# Nanobody mutations at a helix and loop site of fatty acid-binding protein 1

The site on fatty acid-binding protein 1 from Eumalacostraca posed a problem of mixed chemistry. Nonpolar side chains on its helices, strands and loops lay among charged ones, so a binder had to cover greasy surface while accommodating the polar groups nearby. The binder was a 124-residue nanobody (VHH), numbered sequentially rather than by an antibody scheme.

Target sequence: MSIAGKYVLSGNEKYADWLSAVGIPADLAAKLEAAKPSLDVTQSGNDIVIKTTAGDKNFTNTITLGKESQATLPGGIEYTVKLTLSGTTLNGTWDFGGKTGTATVEFTADGVTQTMIYNNIASKRIYSRQ

Starting nanobody: QVQLQESGGGLVQAGGSLRLSCAASEHLIGAKAVGWFRQAPGKEREFVAAIRWKDDSTYYADSVKGRFTISRDNAKRTQYLQMSSLKPEDTAVYYCAALFLSDNITDPDEYDYWGQGTQVTVSS

In silico complex, binder last:
């Protein structure tokens, strides 16, 4: 099954907690967690292009496998990731404001789950395939 | 909650200098910029200066360029506006503000957190 597709956020686990732990003010973290972005994912070779739409805001990120790449939090806040693909799962690290942790993005027939771990906080963003 | 507190305002003679400080209640990790705005009586709030967080790029309104300098001290969670060669036209309430969500650093309506302001009065 291809990782390419369109996805819409359907759930979160501890995402506002993760945002706060990495330094986003708590009231802003709650607003960002409430956003319901949609993703349009395509892949060309080692490049995974993710177009994110949330309200009036649009972001495009190109994840180059094995290389540091720019990612975007809801609201347009930039950070970096370094990811590799095994089957339909991206694995690696994120770096934000001098903090770092692990990132996993698992694609299935039903959708995609993004897991971001920092210390004791394992956050998830869960998207349904359209 | 992020709280911003300005200090350093006061009365100064034309040609003088002041340094304004803006203290944040917590580190502004994830902020895109911190800006200074001012509002004179009967006028709209206007952009003065900003410093972009990711690369320390600085931006100034034409009316203050060459006279004002914005800087930051992350260890103290404090931003500064050094004002030199002050003119009576610089008389205003000065506000610091933090920008998280927008890329428009000069638009006060786009800033997410605001201080309560500090008065600067420049006499002739």
């Amino acid at each position: 099954m291809s990782i390419a597709g369109k996805y819409v956020l359907s759930g979160n686990e501890k995402y506002a907690d993760w945002l706060s732990a990495v330094g986003i003010p708590a009231d802003l973290a709650a607003k960002l967690e409430a956003a319901k972005p949609s993703l349009d994912v395509t892949q060309s070779g080692n490049d995974i292009v993710i177009k994110t739409t949330a309200g009036d805001k649009n972001f495009t990120n190109t994840i180059t496998l094995g290389k540091e790449s720019q990612a975007t939090l809801p609201g347009g806040i930039e950070y970096t990731v370094k990811l590799t693909l095994s089957g339909t799962t991206l694995n690696g690290t994120w770096d934000f404001g001098g903090k770092t942790g692990t990132a996993t993005v698992e694609f299935t027939a039903d959708g995609v789950t993004q897991t971001m771990i920092y210390n004791n906080i394992a956050s998830k963003r869960i998207y349904s395939r359209q | 909650q992020v709280q911003l507190q300005e200090s350093g305002g006061g009365l100064v003679q034309a040609g003088g200098s002041l340094r304004l400080s803006c203290a944040a209640s917590e580190h502004l990790i994830g902020a895109k910029a911190v800006g200074w705005f001012r509002q004179a009586p009967g006028k709209e709030r206007e952009f003065v200066a900003a410093i972009r967080w990711k690369d320390d790029s600085t931006y100034y309104a034409d009316s203050v360029k060459g006279r004002f300098t914005i800087s930051r001290d992350n260890a103290k969670r404090t931003q500064y506006l050094q004002m030199s060669s002050l003119k009576p036209e610089d008389t205003a309430v000065y506000y610091c503000a933090a920008l998280f969500l927008s890329d428009n650093i000069t638009d006060p309506d786009e800033y997410d957190y605001w201080g309560q302001g500090t008065q600067v009065t420049v006499s002739s």

Every target–binder complex was modeled, and every binding outcome is a prediction drawn from those models. Each candidate was made from the running best and compared with it. All mutations were in the binder.

## F100->Y

F100, in CDR3, packed against target P25 and L28. The tyrosine candidate outperformed the starting design in silico and became the running best. Y100 kept the same partners, while binder K32 gained a hydrogen bond to the backbone of target G75. The hydroxyl had no identified partner, so the cause of the gain was unclear.

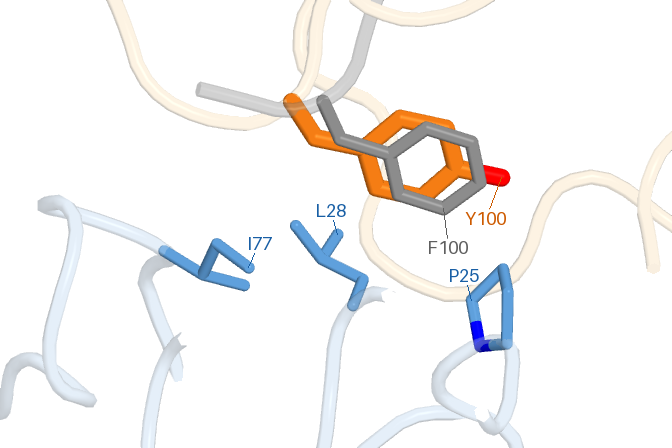
F100->Y beside target P25, L28 and I77, with the old side chain in gray, the new one in orange and target residues in blue. Only one of the repeated predictions is pictured each time, with dashes for its possible hydrogen bonds; the description keeps to bonds found in a majority of the models.

## I29->M and L101->F

I29, in CDR1, lay against target G23, F96 and G97. L101, in CDR3, touched target L28 and G75 and hydrogen-bonded through its backbone to target K57. The double mutant scored far below the running best and was discarded. It yielded no reliable binding arrangement, and neither mutation could be singled out.

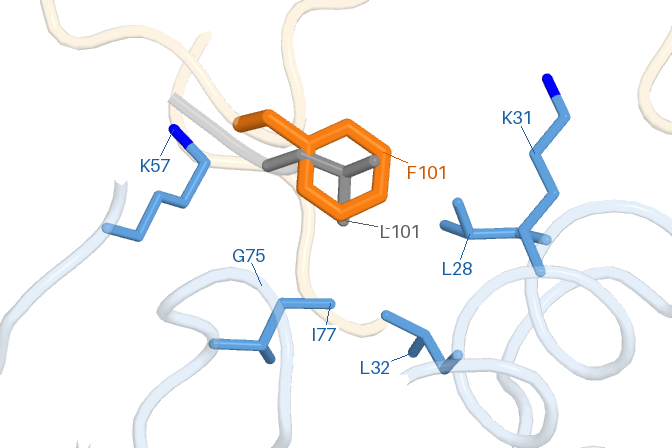
L101->F with target L28, K31, L32, K57, G75 and I77.

## H27->N

H27, in CDR1, had no persistent contact with the target. Its replacement was predicted to be neutral and was not kept. N27 likewise found no partner. The bond from binder K32 to target G75 disappeared, suggesting that it contributed little.

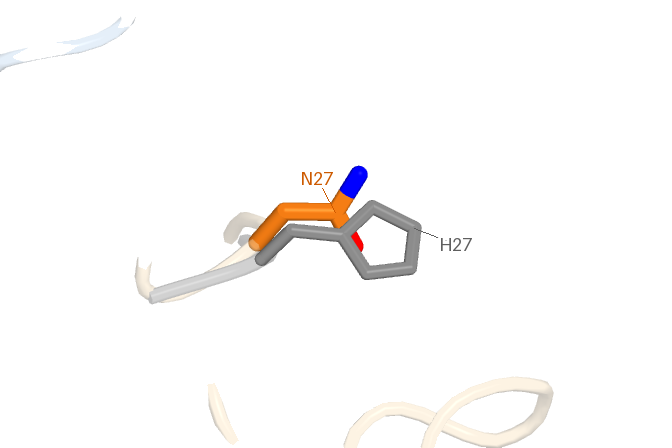
H27->N, with no target residue near enough to draw.

## Y100->F and I105->P

Y100 rested on target P25 and L28, whereas I105, also in CDR3, made no lasting contact. This candidate underperformed in silico and was dropped. F100 kept both partners and P105 gained none. Removing the hydroxyl undid the earlier gain, a plausible cause, although proline could also have constrained the loop.

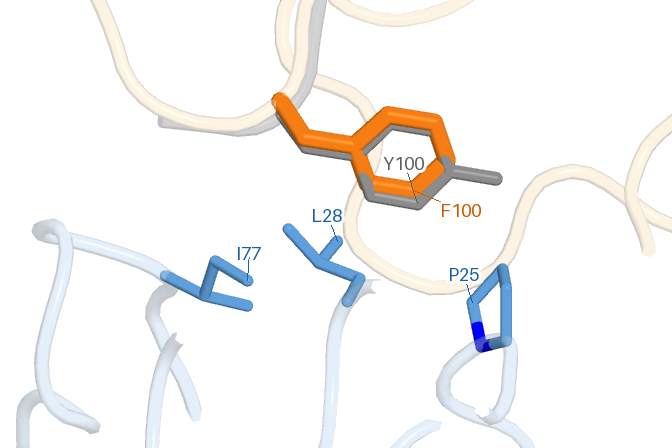
Y100->F with target P25, L28 and I77.

## Y100->W and L101->Y

Y100 covered target P25 and L28, and L101 met target L28, G75 and K57. Enlarging both was predicted to be deleterious, so neither mutation was retained. W100 additionally reached target I77. Y101 kept G75 and the backbone bond and packed against target K31, L32 and K57, but left L28. The broader contact may have come at the expense of a close fit.

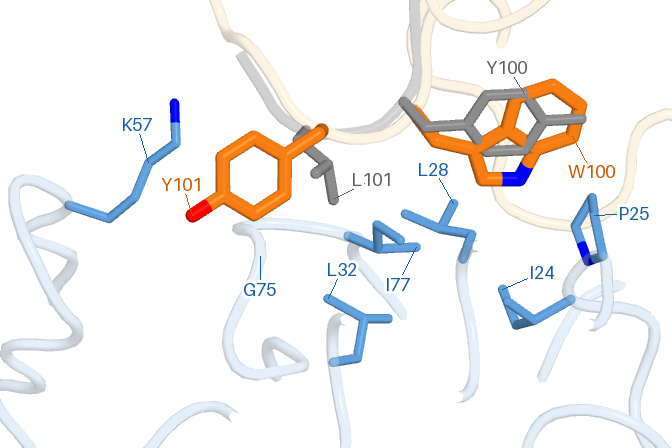
Y100->W and L101->Y with target I24, P25, L28, L32, K57, G75 and I77.

## Y113->L

Y113, in CDR3, packed against target P25 and D27 and hydrogen-bonded to D27. The leucine candidate scored above the running best and replaced it.

L113 touched only P25, and the nanobody shifted on the target. Binder Q1 met target A26, binder E26 formed a salt bridge with target K99, and L101 reached target I77. Binder K32 lost its bond to target G75, and binder K54 lost its salt bridge to target E78. The smaller side chain probably allowed a better overall seating that outweighed those losses.

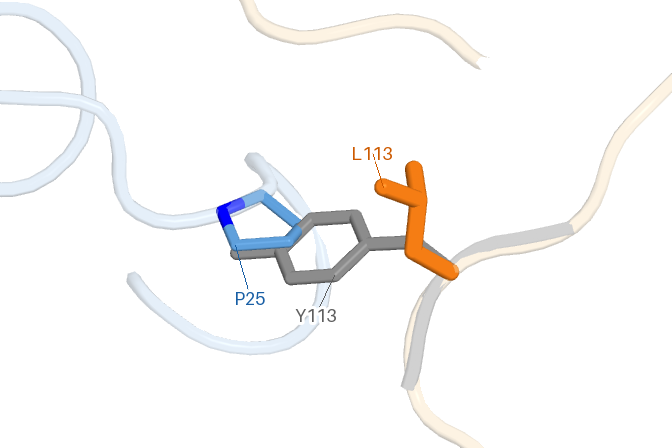
Y113->L beside target P25, with the old binder superposed on the new pose.

## L113->E

L113 made a nonpolar contact with target P25. With glutamate there, the candidate underperformed by a wide margin in silico and was rejected. E113 still touched P25 but brought its negative charge close to target D27, making repulsion a likely cause. The salt bridge from binder K54 to target E78 returned, while binder Q1 and E26 lost their contacts with target A26 and K99.

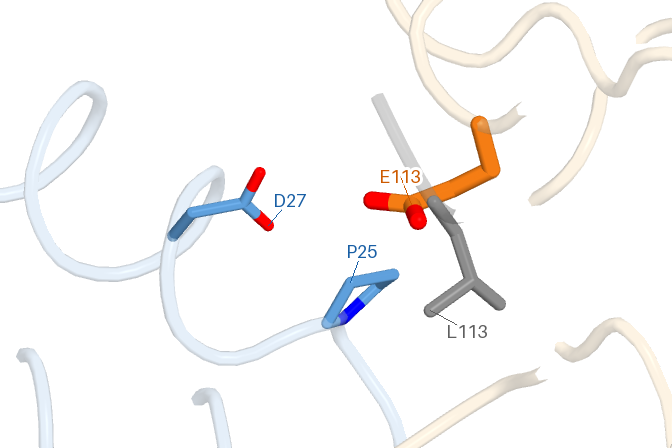
L113->E with target P25 and D27.

## I29->P and L101->A

I29 contacted target F96 and G97, and L101 now sat against target L28, L32, G75 and I77. The pair scored below the running best and was not carried forward. P29 packed against target G23 and F96, but A101 only grazed target K57 and G75. Lost nonpolar packing at 101 was the likelier cause, though the proline was not tested alone.

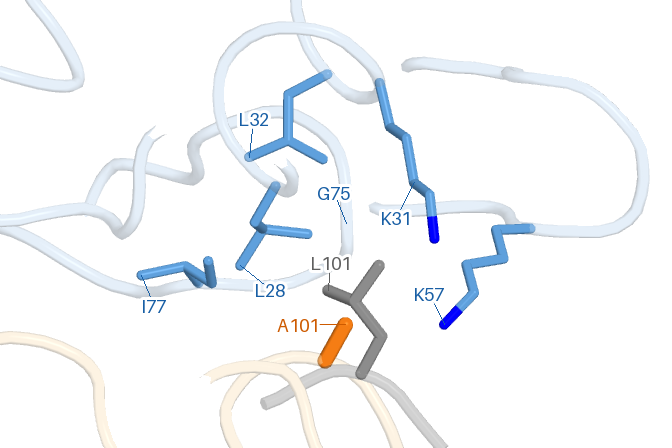
L101->A with target L28, K31, L32, K57, G75 and I77.

## Y100->V and L101->G

Together, Y100 and L101 covered target P25, L28, L32, G75 and I77. Shrinking both was predicted to be strongly deleterious, and the running best stood. The complex could not be modeled with confidence, perhaps because too little side chain remained to anchor CDR3.

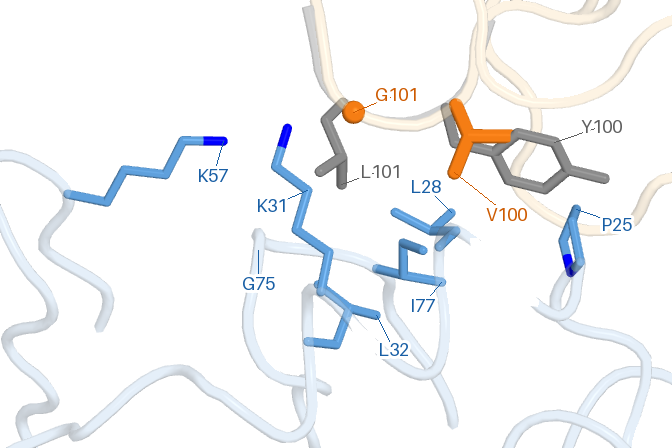
Y100->V and L101->G, overlaid on the earlier design's pose, with target P25, L28, K31, L32, K57, G75 and I77.

## L101->F

L101 lay among target L28, L32, G75 and I77. Phenylalanine, introduced alone, scored far below leucine and was discarded. F101 retained all those partners except I77, and binder D112 lost contact with target L28. Since both side chains are nonpolar, shape was the probable difference, with a flat ring fitting less well than a branched chain.

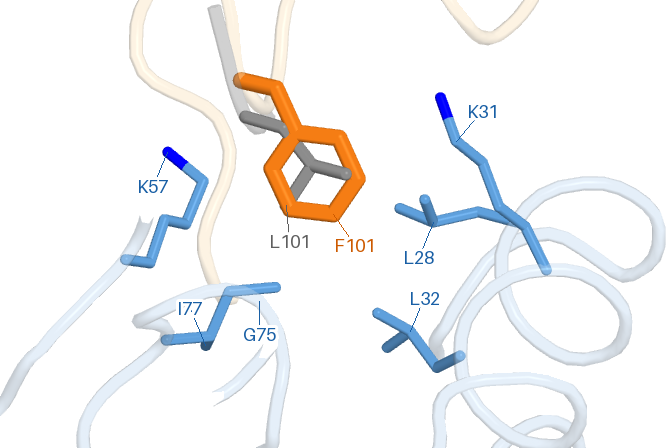
L101->F with target L28, K31, L32, K57, G75 and I77.

## Y100->F and L101->G

Y100 touched target P25, L28 and I77, while L101 touched target L28, L32, G75 and I77. The candidate markedly underperformed in silico and was set aside. F100 preserved the tyrosine's contacts, but G101 merely brushed target G75, G76 and I77. Removing the leucine side chain probably left this patch poorly covered, though both mutations may have contributed.

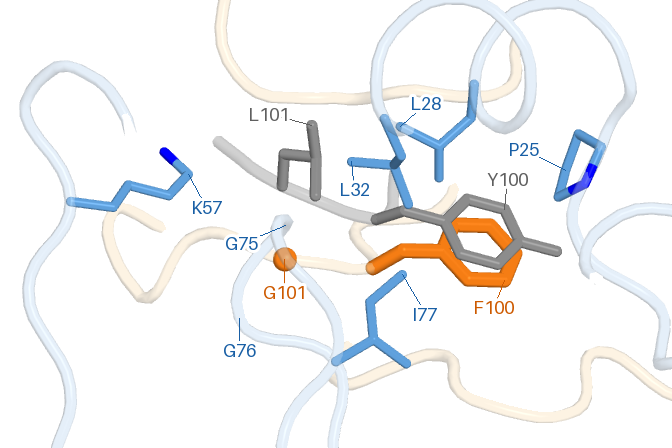
Y100->F and L101->G with target P25, L28, L32, K57, G75, G76 and I77.

## Y100->M and D112->L

Y100 packed against target P25, L28 and I77, and D112, in CDR3, lay against target L28. The prediction for the pair was strongly deleterious, and neither mutation was kept. No dependable pose emerged, so the effects of losing the ring and losing the carboxylate could not be separated.

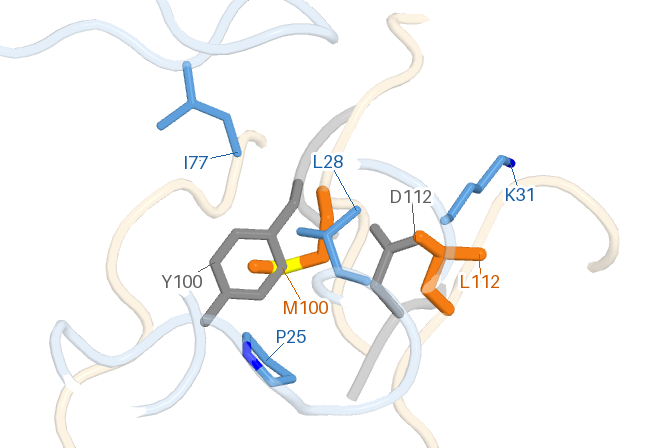
Y100->M and D112->L with target P25, L28, K31 and I77.

## Y100->F

Here only Y100, the partner of target P25, L28 and I77, was changed. Phenylalanine scored below tyrosine, which stayed. F100 touched the same residues, so the contacts did not explain the difference. The comparison did isolate the hydroxyl as favorable, possibly because a polar tip suited a partly exposed position.

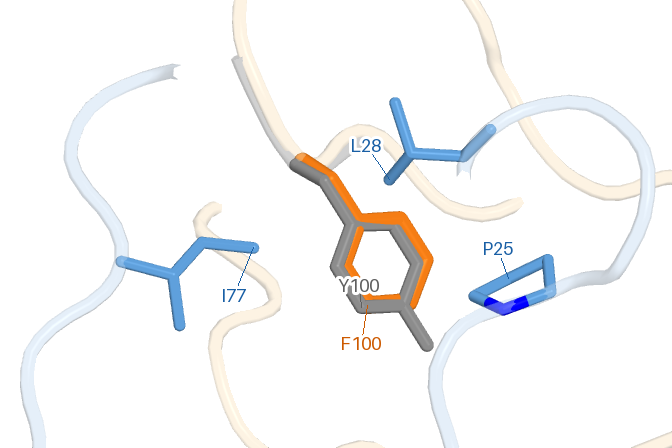
Y100->F with target P25, L28 and I77.

## D112->V

D112 rested against target L28. Valine underperformed aspartate in silico and was not adopted. V112 made only glancing contact with target P25 and L28, and L101 lost target L32 and I77. Despite its nonpolar partner, the aspartate may have helped hold CDR3 in a shape that seated L101.

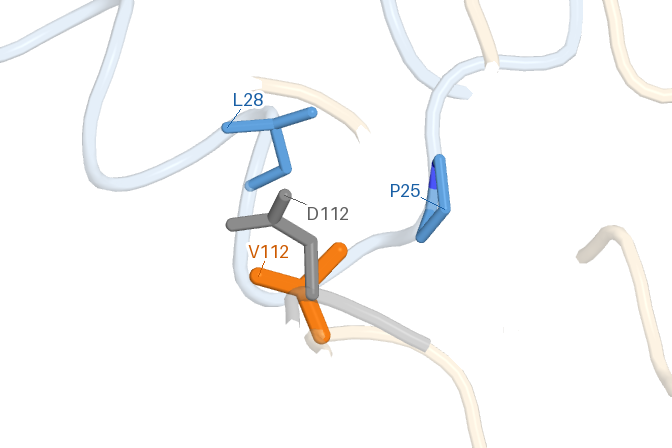
D112->V with target P25 and L28.

## I29->L

I29 touched target F96 and G97. The leucine candidate scored about level with the running best, which was retained. L29 had the same partners, suggesting that side-chain branching mattered little here.

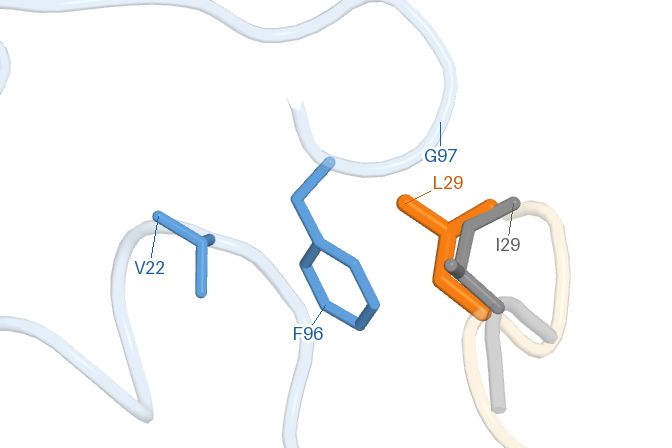
I29->L with target V22, F96 and G97.

## H27->N and I29->A

H27 had no stable partner, and I29 lay against target F96 and G97. The combination was predicted to be beneficial and became the running best. N27 lightly touched target G97, while A29 kept only F96. A smaller residue at 29 may have let CDR1 settle more comfortably. H27->N had been neutral in an earlier background, but I29->A was never tested alone, so the credit belonged to the pair.

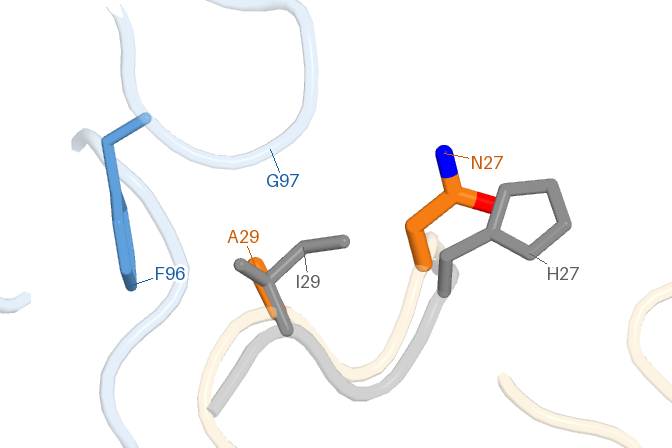
H27->N and I29->A with target F96 and G97.

## W53->R

W53, in CDR2, did not consistently contact the target. Arginine made no appreciable difference in silico and was not kept. R53 also lacked a partner, which probably explained the tolerance. Elsewhere, binder N27 gained a hydrogen bond to the backbone of target G97 and Y100 gained contact with target I77, without a predicted benefit.

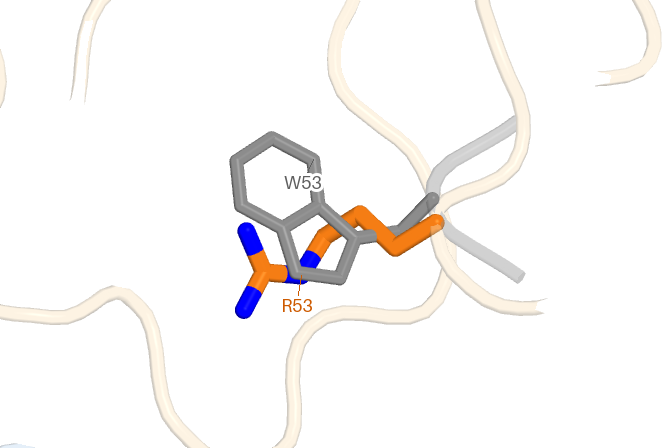
W53->R, with no target residue near enough to draw.

## The final design

The best design carried H27->N, I29->A, F100->Y and Y113->L. It scored far above the starting nanobody, and its interface was modeled with confidence.

Final nanobody: QVQLQESGGGLVQAGGSLRLSCAASENLAGAKAVGWFRQAPGKEREFVAAIRWKDDSTYYADSVKGRFTISRDNAKRTQYLQMSSLKPEDTAVYYCAALYLSDNITDPDEYDLWGQGTQVTVSS

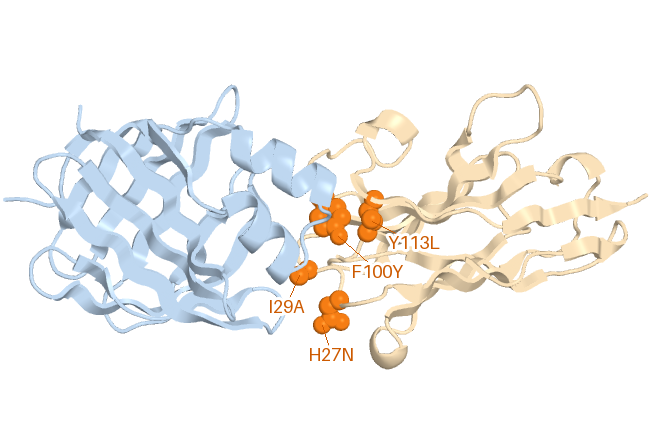
The final complex, with the target in pale blue, the binder in pale orange and side chains differing from the start as orange spheres.

## What the predictions favored

The predicted interface centered on CDR3 covering target P25, L28, G75 and I77. Binder position 100 favored tyrosine over phenylalanine against P25 and L28. Position 101 favored leucine against L28, G75 and I77, and every candidate with an aromatic or very small residue there scored lower. Position 112 favored aspartate over valine beside L28. Position 113 favored a compact nonpolar leucine on P25, which binder V2 also touched.

In CDR1, binder E26 paired with target K99, and alanine at 29, together with asparagine at 27, was favored near target F96. The predictions argued against placing negative charge at 113 beside target D27, stripping side chains from 100 and 101, or assuming that larger or greasier residues would fit better.